User: An exposed phenylalanine juts from a helix of dephospho-CoA kinase from a Cryomorphaceae bacterium, and this minibinder folds around it.

Target: MSKVICITGGMGSGKSTVCSYLEQRGYPVYYSDTRAKALMEGDHQIRKQLIALFGSNIYTGNKQLNRPELAKRIFNSPGLKQSLEAIVHPVVNEDFIQWSKVQKSDLIFKESPLALEIDDQSCQTIVVVHAEEELRISRVLDRNSDWTREDVEARMRNQISDAQRLNLAHQVLDNSDTPEALMKKLDQLLTKWS

Starting binder: MERDEILDAALDVFYSYLYYLLFNPDGDDPDGEDEREFRQLLRALRRDNPELYRELRALYRAFLERFYPSYTAAFRERLRRRRR

A model of the two together, with the target as the first chain:
Amino acid sequence: MSKVICITGGMGSGKSTVCSYLEQRGYPVYYSDTRAKALMEGDHQIRKQLIALFGSNIYTGNKQLNRPELAKRIFNSPGLKQSLEAIVHPVVNEDFIQWSKVQKSDLIFKESPLALEIDDQSCQTIVVVHAEEELRISRVLDRNSDWTREDVEARMRNQISDAQRLNLAHQVLDNSDTPEALMKKLDQLLTKWS
Amino acid sequence: MERDEILDAALDVFYSYLYYLLFNPDGDDPDGEDEREFRQLLRALRRDNPELYRELRALYRAFLERFYPSYTAAFRERLRRRRR
Repeated sequence: MSKVICITGGMGSGKSTVCSYLEQRGYPVYYSDTRAKALMEGDHQIRKQLIALFGSNIYTGNKQLNRPELAKRIFNSPGLKQSLEAIVHPVVNEDFIQWSKVQKSDLIFKESPLALEIDDQSCQTIVVVHAEEELRISRVLDRNSDWTREDVEARMRNQISDAQRLNLAHQVLDNSDTPEALMKKLDQLLTKWS
Repeated sequence: MERDEILDAALDVFYSYLYYLLFNPDGDDPDGEDEREFRQLLRALRRDNPELYRELRALYRAFLERFYPSYTAAFRERLRRRRR
């Protein structure tokens, strides 16, 4: 059975950079958010349950999810978010289990941005990709020129703190330097886990 | 275009972006179509309809407050339960 290593971290920490490198090295990576979105569109069990919860108009005539209508409904009735999660999480969890069974690696990785917040039980080891808050803000603003610093800070205030992440991490990958320095640290961890 | 039609179109783009945020809690995917479309909307509204721009910014802030606090609240509750 493969060892499951979850990659998490704050906004702008570099989680996707770490995951991309792992794929380049040939390790399987499961992208939880990407997969959940795909299952919302294509999974028949989710579709059936969403129609029961939101009505058949939540899907268009082309069988595509009416994404803005779903978000609008949840925005106006926040309890529906918890109902949606109760439908989606079991399907995503089963999808991960089936995906993991076909992997031919002793190490598999899961990008799980909220691993600590939701206490993701699939994670045997949690790696926090870390950078100082000011550096993370700078990186986000460089990529999103239309956002203000206040926009970025508002998103970050609603995430758990860096101190909480560092306290709960099994391993920390510091991404405050160059990409080359990050990759060297990651290679050291990969050797440790082998 | 009528004001109601402009508002409806803007809200559609806005709620499409909120859908994206439900499945990407970081909200930082620069290659995402929904992220780019929302940025384009904000640029156009800031230029051409600053009142609607301000209204959408207020709705966006309200969304962040209503959803991200629930993640931290659940986390804080789990930490409290782990105390003896």

How should I read the trials?

Advisor: Each edit is compared with the parent, the best design so far. All structures and outcomes are computed, not measured.

User: Consider R76D. Does it raise, lower or preserve predicted binding?

Advisor: It lowers it sharply, leaving no reliable pose. Binder Arg76, in helix 4, has no lasting target contact, so the contacts don't explain this.

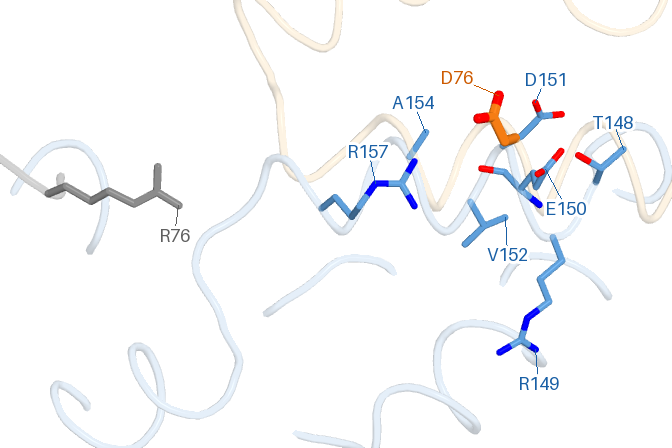
R76D overlaid on the parent's pose near target Glu150, Asp151 and Arg157, with the old side chain gray, the new one orange and target residues blue. The close-ups each come from a single predicted structure, whose polar contacts are dashed; a bond that most other predictions lack is treated as absent in the text.

User: Would D34W bind better or worse than the parent?

Advisor: Worse, as predicted. In helix 2, binder Asp34 forms a salt bridge with target Arg67. Tryptophan lies against target Lys37 and Arg67 but cannot pair with their charges, which probably costs more than its bulk supplies.

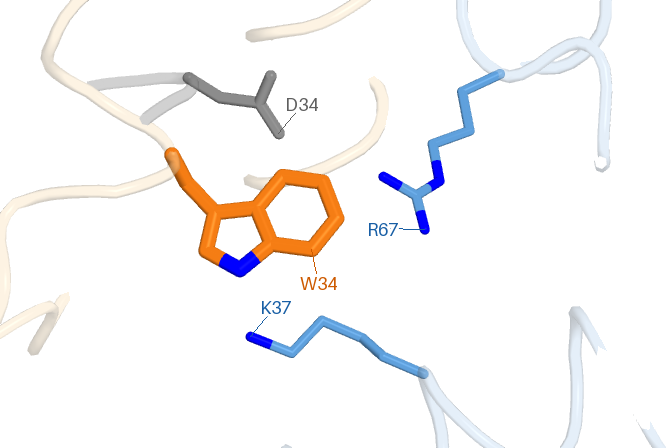
D34W beside target Lys37 and Arg67.

User: Does R66E bring stronger binding?

Advisor: No, predicted binding weakens greatly, and the placement becomes uncertain. Binder Arg66, in helix 3, hydrogen-bonds to the backbone of target Phe75 and rests on target Pro78. Glutamate is shorter and cannot donate that bond, a plausible cause.

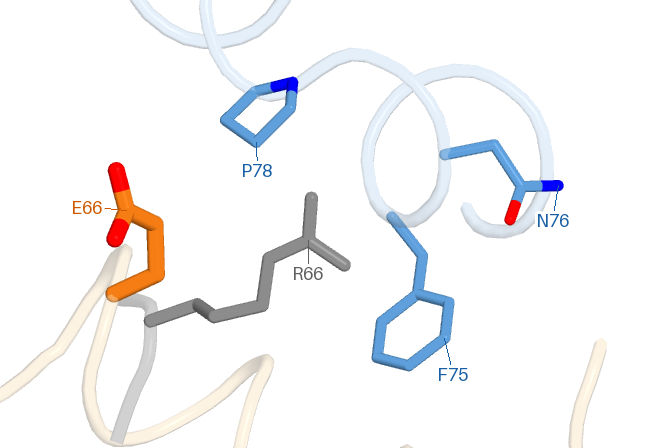
R66E overlaid on the parent's pose near target Phe75 and Pro78.

User: Is the binder worse after T72A?

Advisor: No, it is predicted to bind about the same. Binder Thr72, in helix 4, only grazes the target around Asn158 and Gln159, as does alanine, so little seems at stake. The parent keeps threonine.

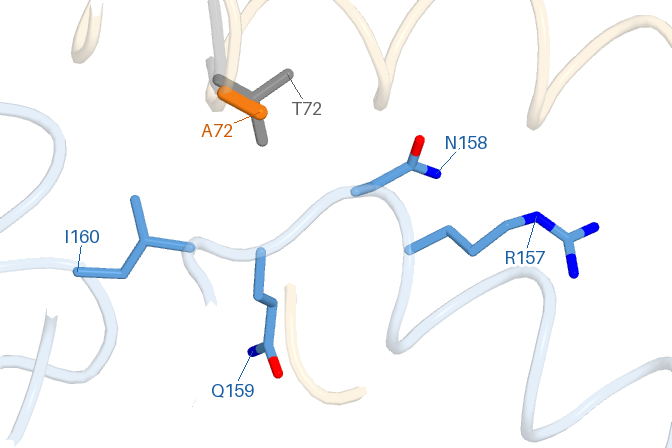
T72A near target Asn158, Gln159 and Ile160.

User: Is Y71F likely to be harmful?

Advisor: Yes, the prediction is worse. Binder Tyr71, in helix 4, hydrogen-bonds to target Lys81 and lies against it and target Leu114. Phenylalanine keeps only the Leu114 contact, suggesting that the hydroxyl matters at this partly polar spot.

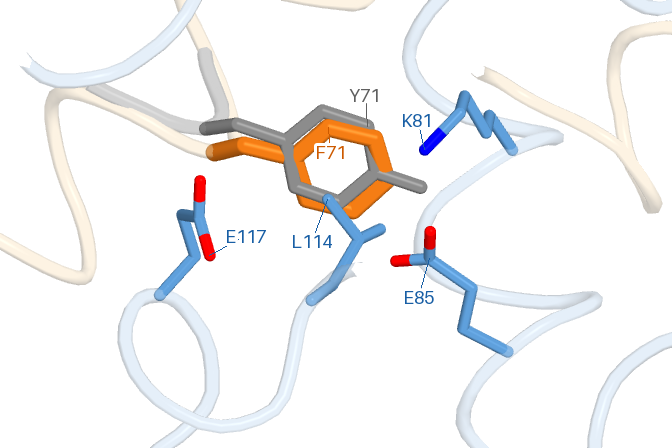
Y71F among target Lys81, Glu85 and Leu114.

User: Could Y19E weaken the interaction?

Advisor: Yes, the predicted loss is large, with no dependable pose. Binder Tyr19, in helix 1, nestles against target Leu65, Arg67 and Leu70. Glutamate might complement the arginine, but it is probably a poor substitute for a ring beside the leucines.

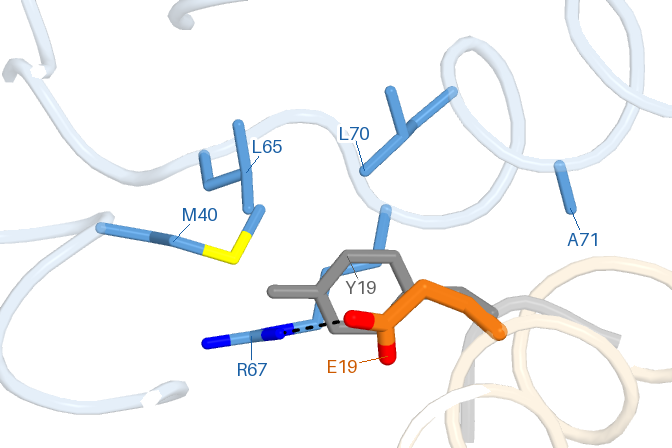
Y19E near target Leu65, Arg67 and Leu70.

User: What does Y15L do to predicted binding?

Advisor: It lowers it drastically, and no convincing complex emerges. One helical turn away, binder Tyr15 spans target Pro68, Ala71, Lys72 and Phe75. Leucine is hydrophobic too, but likely too small to cover that surface.

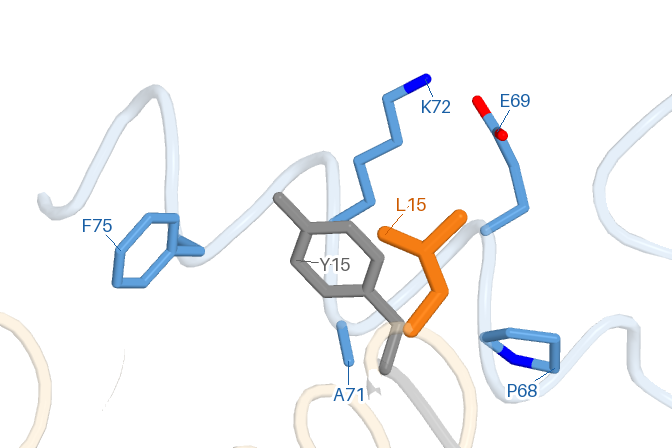
Y15L overlaid on the parent's pose near target Pro68, Ala71, Lys72 and Phe75.

User: Would L59M bind better or worse?

Advisor: Better, by prediction, so it becomes the parent. Leucine and methionine at this helix 3 position both touch target Phe75; the flexible methionine may fit the ring more closely. Elsewhere, binder Asn24 gains a hydrogen bond to target Lys37, so the cause is uncertain.

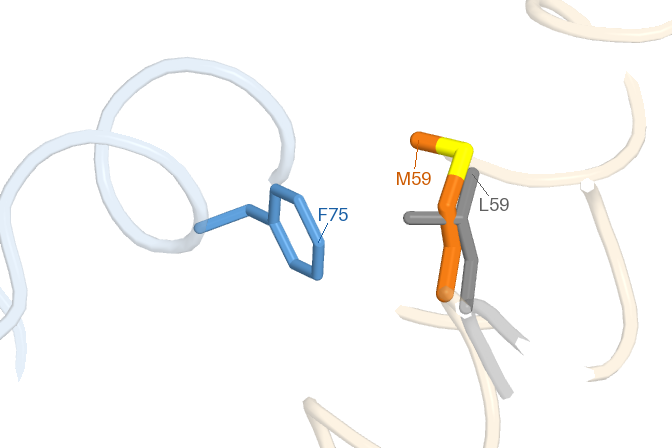
L59M beside target Phe75.

User: Does adding F67I strengthen binding?

Advisor: Yes, stronger binding is predicted, and the edit carries forward. Binder Phe67, at the end of helix 3, touches target Phe75, Pro78 and Lys81. Isoleucine keeps these, adds target Ile74 and makes a backbone hydrogen bond to Lys81. A compact, branched side chain apparently settles better here.

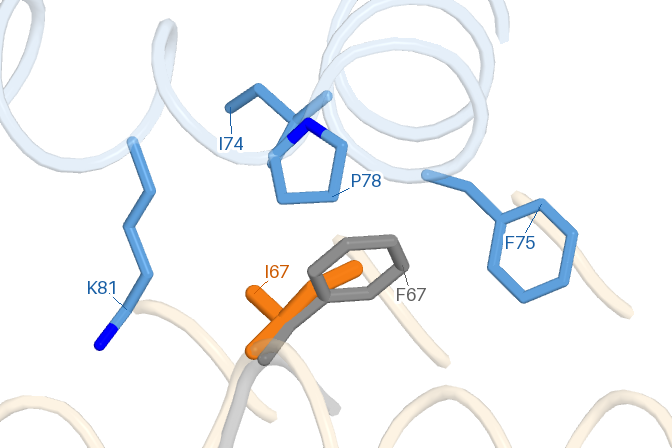
F67I among target Ile74, Phe75, Pro78 and Lys81.

User: Is the binder worse after A74R?

Advisor: No, predicted binding is about level, and the parent stands. Binder Ala74, in helix 4, makes no regular contact. Arginine reaches target Glu85 for a salt bridge but also approaches positive target Lys81, so attraction and repulsion may cancel.

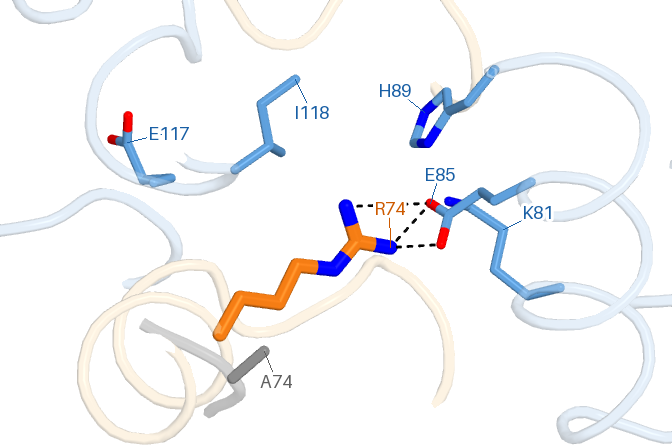
A74R near target Lys81 and Glu85.

User: Is F14W likely to hurt?

Advisor: Yes, it is predicted to be far worse. Binder Phe14, in helix 1, only brushes target Phe75, and tryptophan holds no contact. Contacts shift for binder Tyr19, Leu22 and Phe23, hinting that the larger ring disturbs how this helix sits.

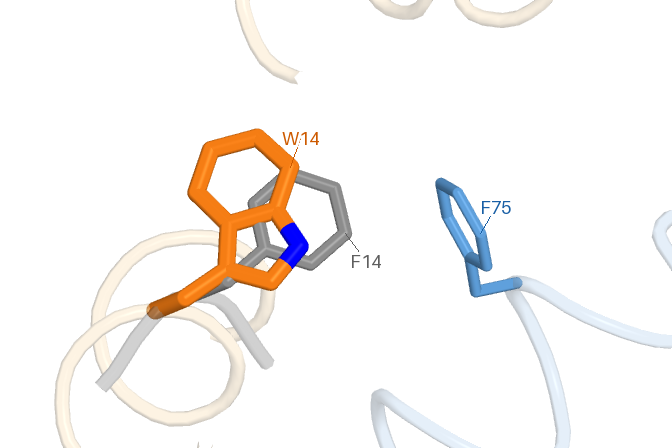
F14W near target Phe75.

User: Could S16D weaken the interaction?

Advisor: Unlikely; it is expected to stay similar, and the edit is not kept. Binder Ser16, in helix 1, skims target Pro68. Aspartate also skims target Arg67 but forms no salt bridge, so its charge seems to go unused.

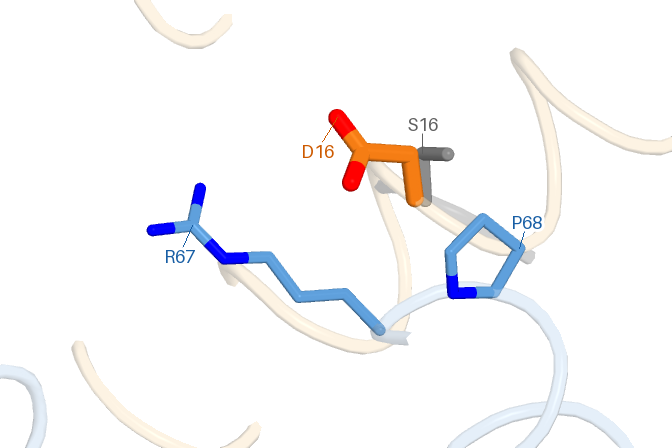
S16D near target Arg67 and Pro68.

User: Consider Y68L. Does predicted binding rise, fall or hold?

Advisor: It rises, giving a new parent. In the loop after helix 3, binder Tyr68 leans on target Asn158, and so does leucine. Elsewhere, binder Asp12 gains contact with target Pro68, and binder Asp26 with target Met11, while other contacts go. The smaller side chain may let the binder reseat, but the contacts give no clear reason.

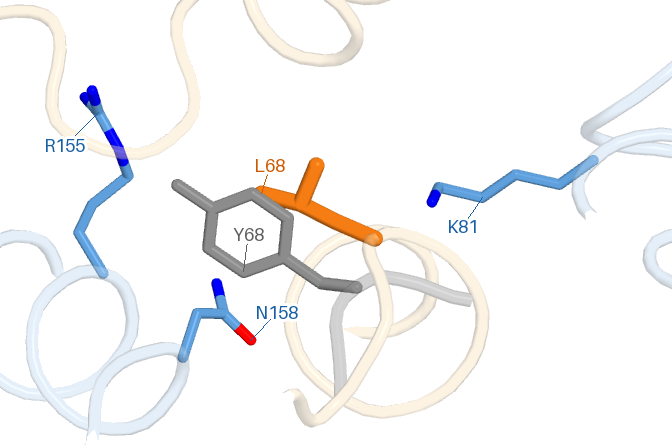
Y68L near target Lys81, Arg155 and Asn158.

User: How would R57I compare with that parent?

Advisor: Worse; predicted binding drops. Binder Arg57, in helix 3, forms a salt bridge with target Asp151, whereas isoleucine makes no lasting contact. This acidic patch appears to need a long, positive partner.

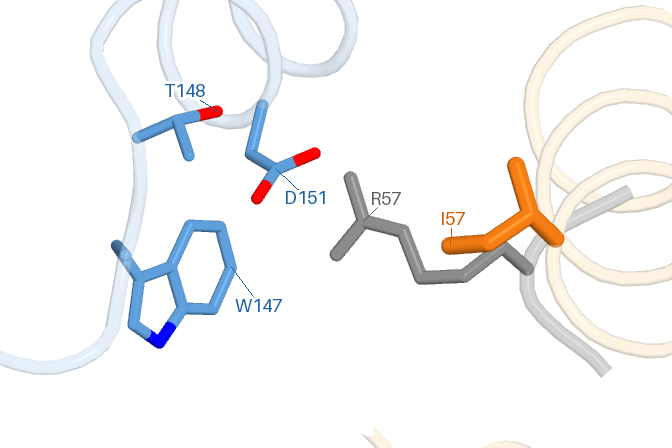
R57I near target Trp147 and Asp151.

User: Does L64I bring stronger binding?

Advisor: No, it is predicted to roughly match the parent, which stays. Both side chains at this helix 3 position meet target Ala154 and Arg155. Isoleucine adds a backbone hydrogen bond to target Asn158, but binder Leu68 loses contact with that residue, perhaps an even trade.

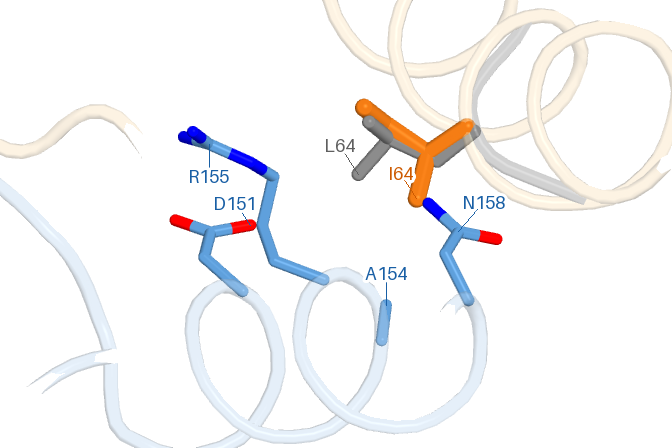
L64I beside target Ala154, Arg155 and Asn158.

User: Which design is best overall?

Advisor: L59M/F67I/Y68L, which is predicted to bind far better than the start, with a confidently modelled interface.

Final binder: MERDEILDAALDVFYSYLYYLLFNPDGDDPDGEDEREFRQLLRALRRDNPELYRELRAMYRAFLERILPSYTAAFRERLRRRRR

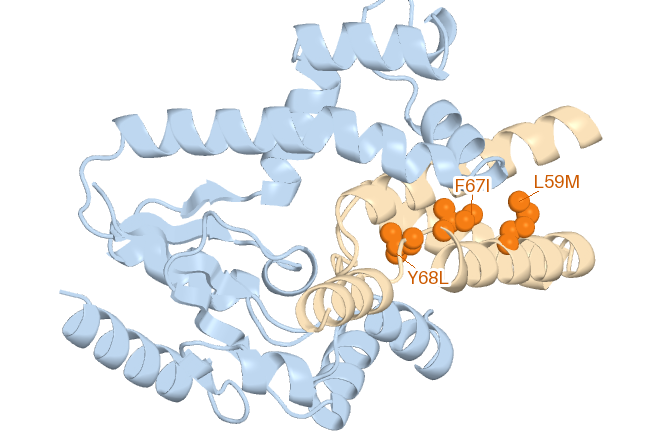
The final complex, with the target pale blue, the binder pale orange and side chains that differ from the start as orange spheres.

User: What does this target want from a binder?

Advisor: The predictions favor a close hydrophobic fit around target Phe75, supplied by binder Tyr15, Met59, Phe63 and Ile67, with binder Tyr19 covering the nearby leucines. Size preferences are local: aromatic rings at binder positions 15 and 19, but aliphatic side chains at 67 and 68.

They also favor keeping the polar partners: binder Asp34 near target Arg67, binder Arg57 for target Asp151, binder Arg66 as first modelled against the target backbone, and the hydroxyl of binder Tyr71, which bonds to target Glu85 in the final model. Binder Tyr17, Phe38, Leu42 and Tyr60 surround target Trp147, though no trial tests them.

Binder positions 16, 64, 72 and 74 tolerate the edits tried. The predictions argue against acidic replacements at binder positions 19, 66 and 76 and against tryptophan at 14, even though 14 and 76 hardly meet the target.